# Reading a Minibinder Interface on an Oxidoreductase

The surface our binder covers is an exposed strand edge on a bacterial oxidoreductase, with largely hydrophobic helix faces on either side. The binder is an 89-residue miniprotein.

Target sequence: MPGSSVYAASKAALRSFARVWSVELSGRGIRVNVLHPGPVDTPALRRLSPEARDYLMSLTTIGRLGQPREVAKAVLFLASADAGFVSGTELFASGGMGQS

Starting binder: GRTINIVIVDFDDSDVSDVVADDMEEILDEKLDLPLDEAERRGIRRLRAAVRAFKRLSPHKRLQFALRRGIDGISVLFIIINPSSRRSR

Structure prediction before any mutation:
């Protein structure tokens, strides 16, 4: 059981870090959030076989890989004053690929 | 008070985080070319400084974090801290 859930436990650990830090650091005016990107079109991803790339695209409901700039915009939003009331949350910038 | 923002980004590998960080800096540079009031300009410069600090993190530090947690296949955290008006400058 433990090894088979390493991926799931890892996601849970990231979520726990965000919530714990969000609470512990709130008195200092610090916001903590998690961003989960989906498959992103990068040089490393372009080295995969066409079949592997098609599989990754199929995991998105939008039907395409994300572009690095799209993820960058999501990160900057969470880091900016525009997200001043956003704390302790998870944002899936994934083209519809997320955890259930 | 001061505002610090931590964004934990669940990247699959270091190549994604590097490309995304480069794009973040480019976006912030583009915003600084716009007509902004002084408070907006300061905020964007602080974010740019935070992105530059992140870009100095080596893949080794990201790998060490993942290994210390004992989690294979987990993306290295991309953490941006946005300290408001820290003393240094």

The binder's first strand pairs with the target's backbone from Gly29 to Leu35, while its first helix lies along the target helix running from Pro68 to Leu76. Every structure and verdict here is computed, and none comes from an experiment. We compare each variant with the parent sequence, the best design so far.

## 1. I71L/D72Q

With I71L/D72Q, is binding tightened or loosened?

Prediction: Seemingly neither. Neither loop position holds a steady target contact before or after. Elsewhere, binder Ile8 reaches target Leu14 and binder Asp12 hydrogen-bonds to target Tyr7, to no evident benefit. The parent stays.

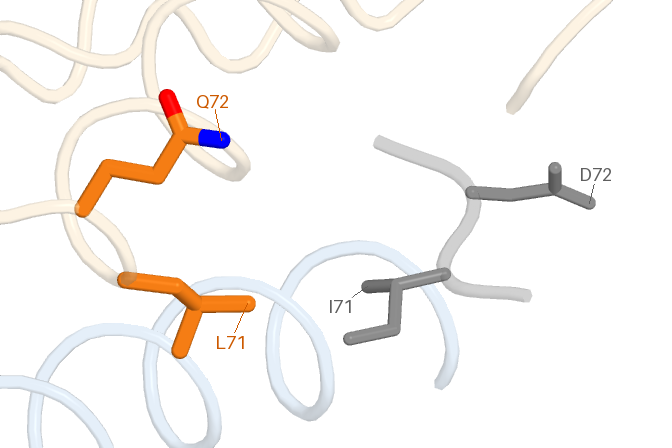
I71L/D72Q, with old side chains gray and new ones orange; target residues, blue in these close-ups, are too distant to appear. Here and below, any dashes link polar atoms that lie close in one sampled model; the text goes by what most predictions agree on, which may be fewer bonds.

## 2. M24I/E30D/I74L

Is the effect of M24I/E30D/I74L on affinity enhancing, neutral, or detrimental?

Prediction: Detrimental. Ile24 meets target Ala72, Val75 and Leu76 just as methionine does, Asp30 keeps the salt bridge to target Arg69, and loop position 74 still has no steady partner. The contacts leave the decline unexplained, and we keep the parent.

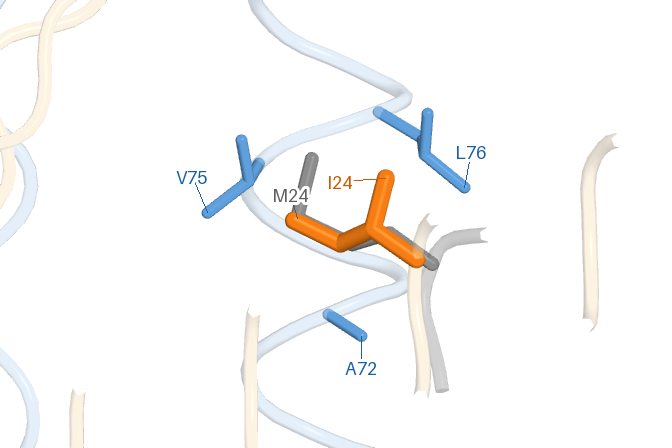
M24I beside target Ala72, Val75 and Leu76.

## 3. D15E/I74E

Is D15E/I74E an upgrade?

Prediction: No, more of a sidegrade. In the first helix, Asp15 only grazes target Ala44; the longer glutamate rests against it and forms a salt bridge with target Arg47. Position 74 stays unengaged. Exposed salt bridges compete with water, which may be why the pair falls short of adoption.

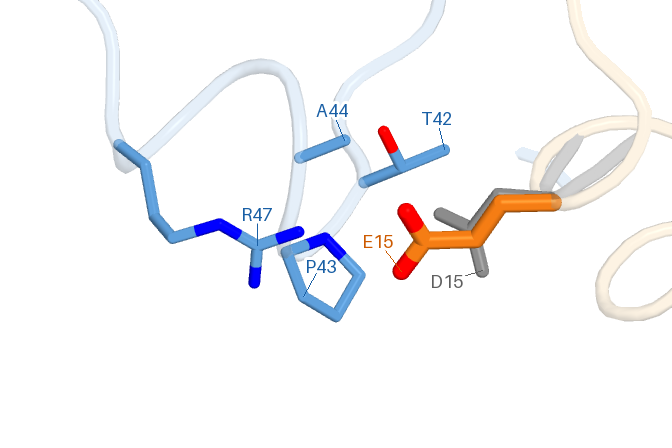
D15E near target Thr42, Pro43, Ala44 and Arg47.

## 4. D12P/L67V

Does D12P/L67V tighten or loosen binding?

Prediction: Tightened, by the look of it. Neither loop position 12 nor position 67 in the third helix steadily touches the target, before or after. Proline might stiffen the loop following the paired strand, but we cannot separate the two changes. This becomes the parent sequence.

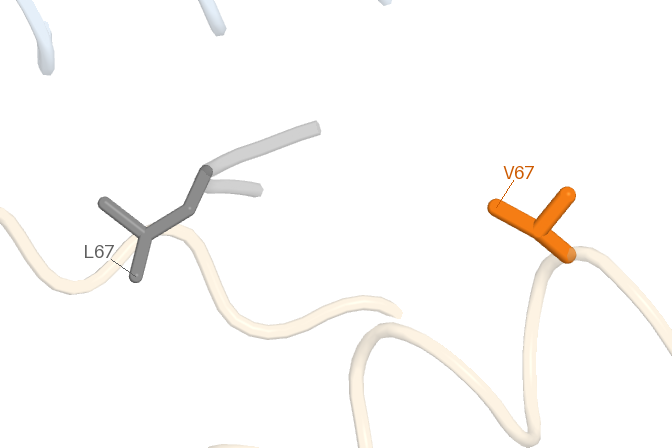
L67V, with no target residue near enough to draw.

## 5. I6E/L28Y/P83K

How would you classify I6E/L28Y/P83K: enhancing, neutral, or detrimental?

Prediction: Strongly detrimental. The variant cannot be placed on the target with confidence and is dropped. In the parent, Ile6 lies against target Ile30 and Val32, Leu28 meets target Leu76, and Pro83 brushes target Tyr7. Burying a charge at 6 or crowding position 28 could each be costly.

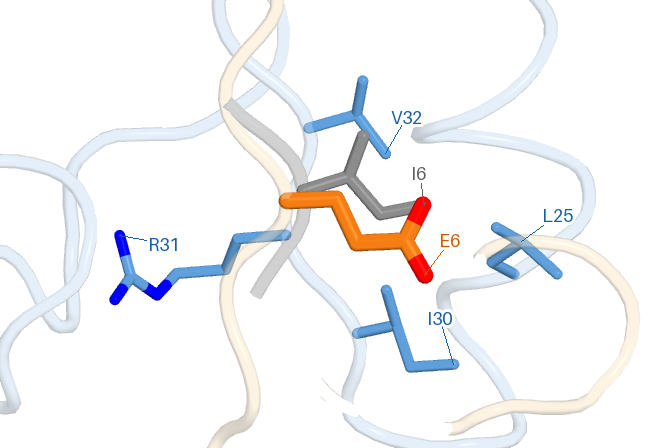
I6E among target Leu25, Ile30, Arg31 and Val32.

## 6. N5H/V20F/I27L

Does N5H/V20F/I27L count as an upgrade?

Prediction: No, a steep downgrade, with no reliable pose to inspect. The parent's Asn5 hydrogen-bonds to target Arg31 and the Ala79 backbone. Its Val20 fits against target Pro68, Val71 and Ala72, and Ile27 lies farther along that target helix. Larger rings at 5 or 20 may not fit, so the parent stands.

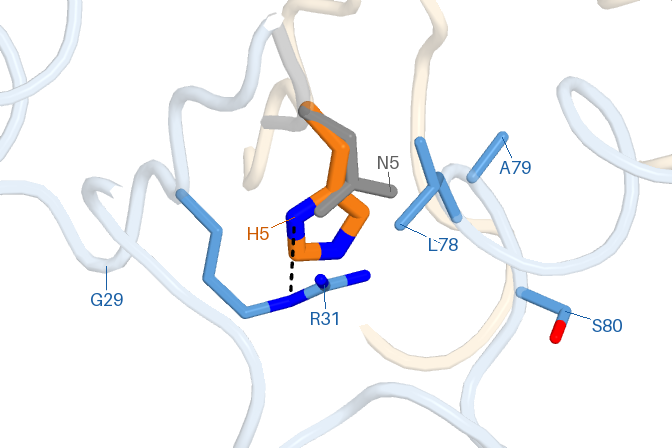
N5H near target Arg31, Leu78, Ala79 and Ser80.

## 7. R2Q/P83K

With R2Q/P83K, is the hold tighter or looser?

Prediction: Apparently neither. Gln2 skims target Gly29, where arginine has no steady contact, and Lys83 gives up proline's faint touch on target Tyr7. The parent is unchanged, but seeing P83K tolerated here points suspicion in variant 5 toward I6E or L28Y.

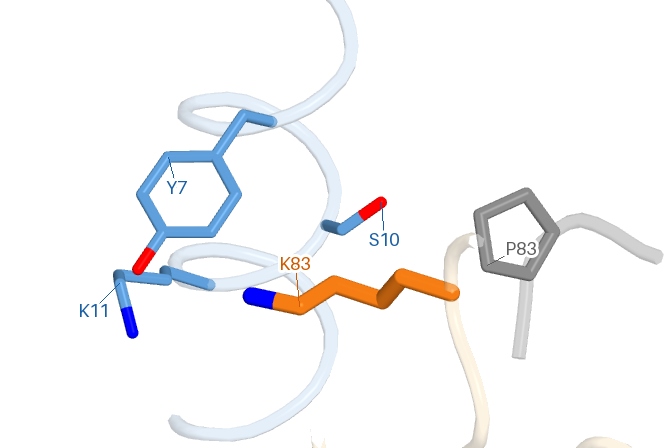
P83K near target Tyr7, Ser10 and Lys11.

## 8. I8M/V19L

Is I8M/V19L enhancing, neutral, or detrimental to affinity?

Prediction: Neutral. Met8 keeps the backbone bonds and contacts with target Ala18, Trp21 and Val34, while trading target Leu14 for Phe17. Leu19 adds target Thr42 to valine's contact with Pro68. Both sites seem to accept another hydrophobic shape, and we stay with the parent.

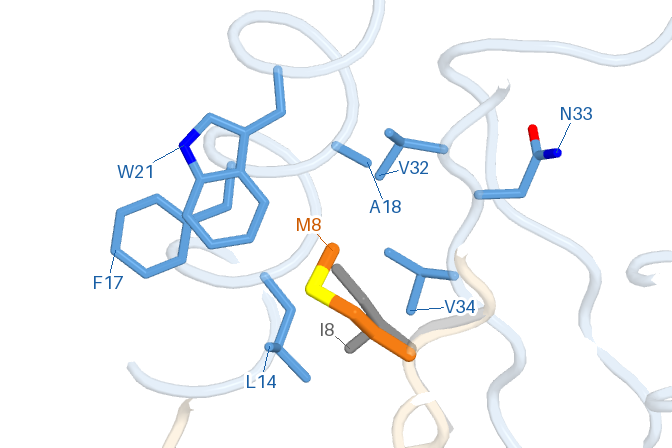
I8M among target Leu14, Phe17, Ala18, Trp21 and Val34.

## 9. L63R/N82L/S84A

Is L63R/N82L/S84A an upgrade?

Prediction: Yes, an upgrade. In the second strand, Asn82 has no steady partner, whereas Leu82 settles against target Ala79, a natural nonpolar match. Positions 63 and 84 remain unengaged.

The pose also shifts: binder Ile71 meets target Leu14 and Phe17, binder Ile74 meets target Ser10, and binder Ile8 leaves target Ala18. Broader hydrophobic coverage may explain the gain, though no single change can claim it. All three enter the parent sequence.

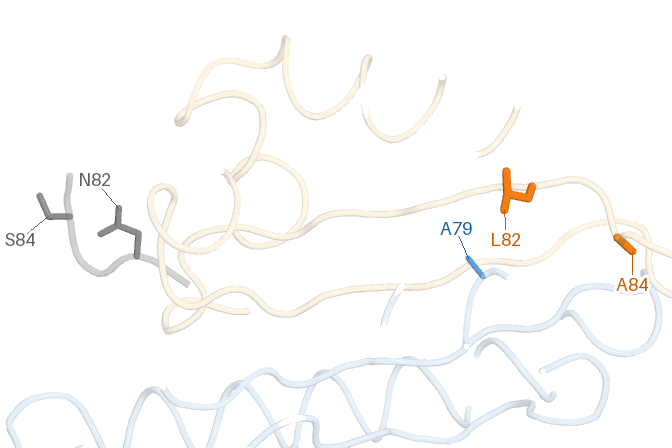
N82L and S84A, shown with target Ala79.

## 10. I4K/F11L

Is binding tightened or loosened by I4K/F11L?

Prediction: Loosened, it appears. Ile4 rests on target Ile30 and makes backbone hydrogen bonds to Gly29 and Arg31; Lys4 merely brushes those last two. Leu11 keeps phenylalanine's contact with target Pro37. The pose shifts, and binder Leu82 leaves target Ala79. A frayed strand end is a plausible cause, and the parent stays.

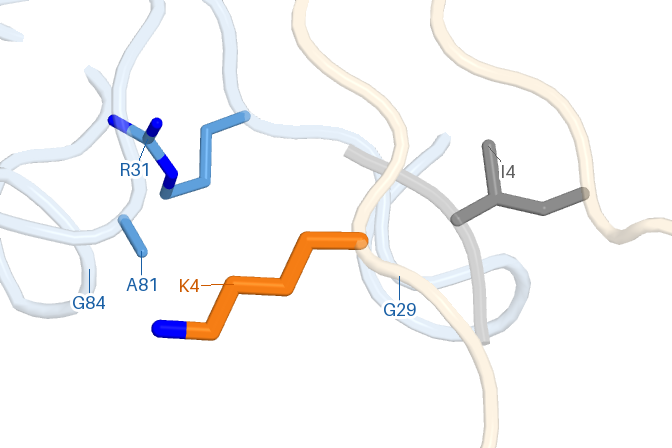
I4K near target Gly29, Arg31, Ala81 and Gly84.

## 11. I6A/D15T

Where does I6A/D15T fall: enhancing, neutral, or detrimental?

Prediction: Detrimental. Ala6 preserves the backbone bonds and touches target Val32, but no longer reaches Ile30. Thr15 makes less contact with target Ala44 than aspartate does, and binder Leu82 again loses target Ala79. We discard the pair, which suggests that strand pairing needs side-chain packing to support it.

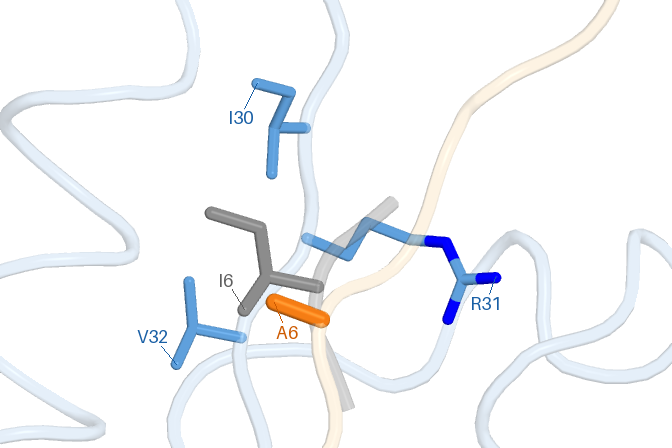
I6A beside target Ile30, Arg31 and Val32.

## 12. R2A/L28P

Would you call R2A/L28P an upgrade?

Prediction: No, a severe downgrade, and no trustworthy pose emerges. The parent's Arg2 hardly touches target Gly29, while Leu28 sits in the first helix against target Leu76. Proline disrupts helical hydrogen bonding, making L28P the likelier cause. The parent remains.

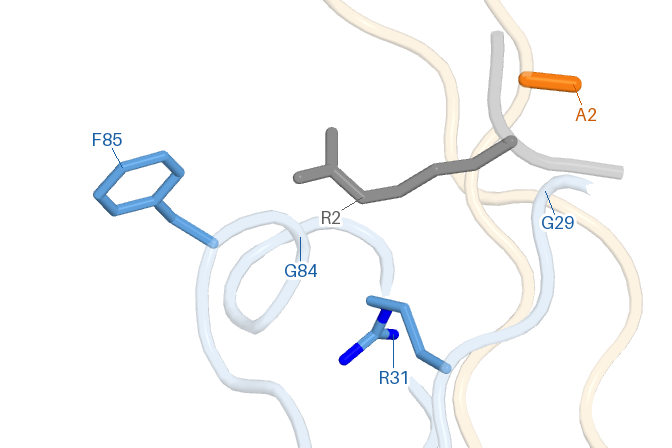
R2A placed on the parent's pose, near target Gly29, Arg31, Gly84 and Phe85.

## 13. D10E/E26N/I27W

With D10E/E26N/I27W, does binding tighten or loosen?

Prediction: It looks greatly loosened. Glu10 keeps hydrogen bonds to target Leu35 and His36, but loses aspartate's salt bridge to Lys11 and its packing against Leu14 and His36. Asn26 and Trp27 both lose touch with target Arg69, though Trp27 still meets Lys73 and Leu76. One extra carbon may misplace the acid at 10, but the helix changes could matter too. None is kept.

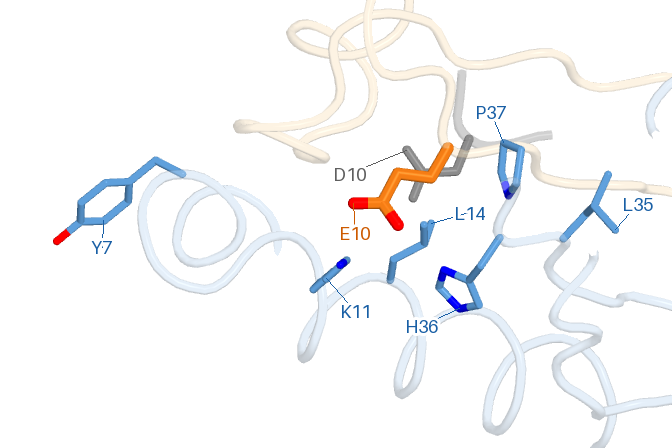
D10E among target Lys11, Leu14, Leu35 and His36.

## 14. D10R/R69Q/D72S

Classify D10R/R69Q/D72S: enhancing, neutral, or detrimental?

Prediction: Detrimental. Arg10 lies against target Tyr7 and Leu14, but forfeits the salt bridge to Lys11 and the hydrogen bond to His36. Replacing the binder's own Arg69 removes a contact with target Trp21, and Ser72 loses light touches on target Val6 and Ser10. A positive charge seems ill suited beside lysine, although the losses are mixed together. We keep the parent.

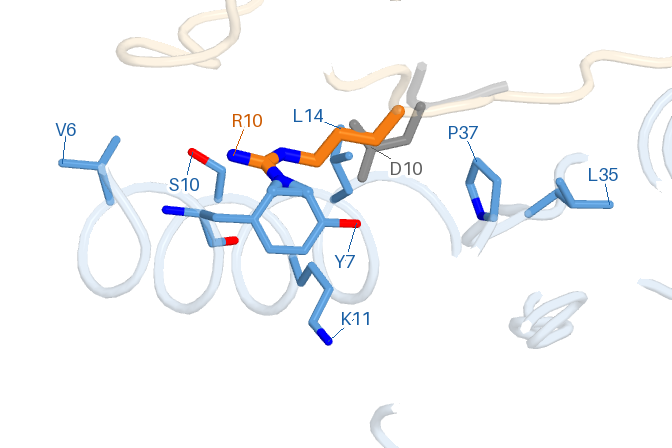
D10R near target Tyr7, Lys11, Leu14 and Leu35.

## 15. V16I/D23E/I80V

Is V16I/D23E/I80V a step up?

Prediction: No, a step sideways. Position 16 exchanges target Val40 for Thr42. Glu23 forms a salt bridge with target Arg69 in place of aspartate's hydrogen bond to that residue's backbone, and Val80 drops a faint contact with target Val75. Elsewhere, binder Asp15 gains hydrogen bonds while binder Ile71 loses its partners. The trades may cancel, and the parent holds.

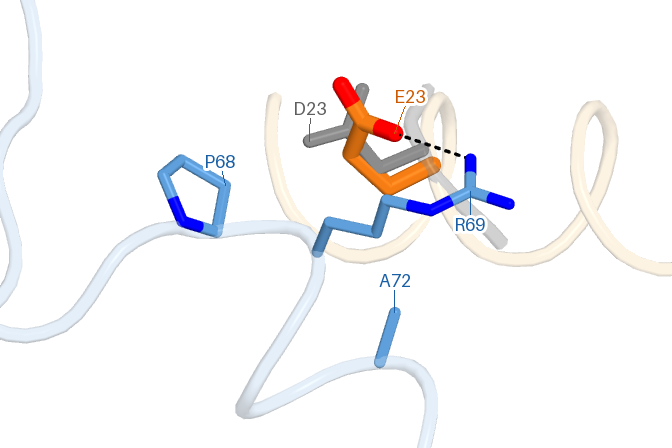
D23E beside target Pro68, Arg69 and Ala72.

## 16. R2L/V7D/R69N

Does R2L/V7D/R69N leave binding tighter or looser?

Prediction: Looser, by the look of it. Val7 nestles against target Leu78 and Ala79, whereas Asp7 finds no steady partner. Leu2 loses a slight touch on target Gly29, and binder Asn69 leaves target Trp21, making a backbone hydrogen bond to Ser10. The pose shifts and binder Ile4 comes unpaired. A charge facing that hydrophobic patch is a likely contributor; the variant is set aside.

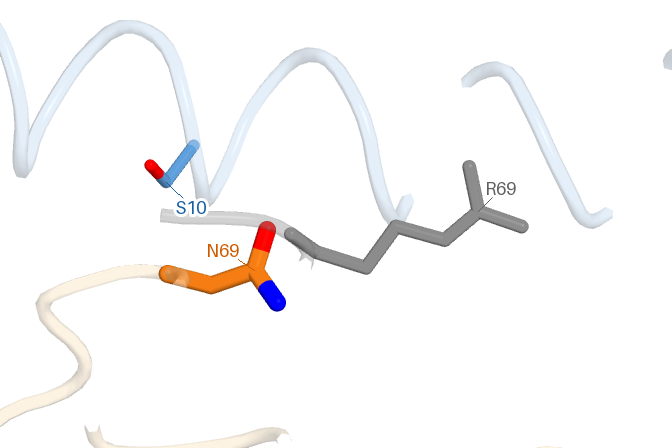
R69N beside target Ser10.

## 17. D23E/I27L/I71L

Is D23E/I27L/I71L enhancing, neutral, or detrimental?

Prediction: Neutral, so the parent stays. Glu23 again makes a salt bridge with target Arg69. Leu27 retains isoleucine's contacts and adds target Ala72, while Leu71 lets go of target Leu14 and Phe17. With I27L tolerated here, N5H or V20F looks more responsible for variant 6.

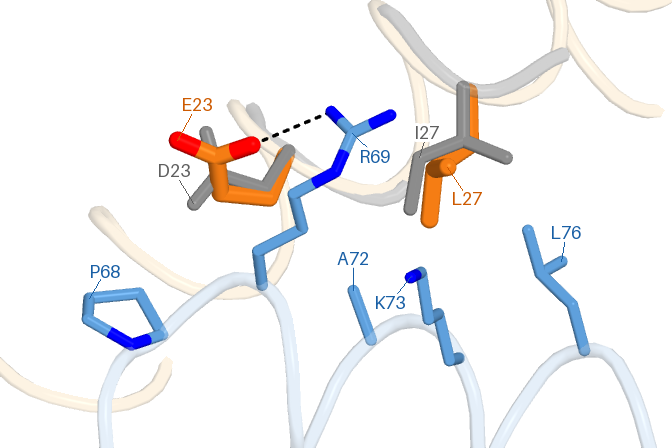
I27L and D23E along target Pro68, Arg69, Ala72, Lys73 and Leu76.

## What this target wants

The best design is variant 9, carrying D12P/L63R/L67V/N82L/S84A. It is predicted to bind better than the starting design, with a confidently modelled interface.

Final binder: GRTINIVIVDFPDSDVSDVVADDMEEILDEKLDLPLDEAERRGIRRLRAAVRAFKRLSPHKRRQFAVRRGIDGISVLFIIILPASRRSR

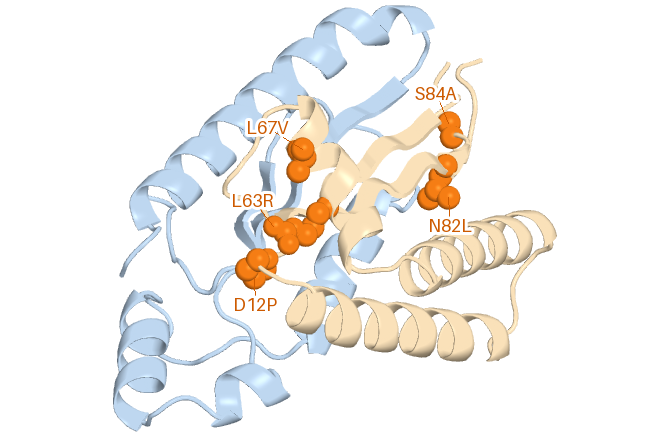
The final complex, with the target pale blue, the binder pale orange and the changed side chains as orange spheres.

Because the changes come in groups, advice on any one position is an inference. The predictions favor an intact binder strand from Ile4 to Asp10, paired with the target's edge. That means hydrophobic side chains at 4, 6, 7 and 8, with methionine tolerated at 8. Asn5 supplies hydrogen bonds, and the short acid Asp10 suits target Lys11 and His36.

Along the binder's first helix, they favor compact Val20, Met24, isoleucine or leucine at 27, and Leu28 against the target's nonpolar helix face, with acids at 23 and 30 near target Arg69. Binder Leu82 on target Ala79, binder Ile71 on target Leu14 and Phe17, and binder Arg69 on target Trp21 extend the coverage.

They weigh against charges at binder positions 4, 6 and 7, shrinking Ile6, replacing Asp10, aromatic rings at 20, 27 or 28, and proline within that helix. Variants that add a salt bridge at the rim bring no clear predicted gain.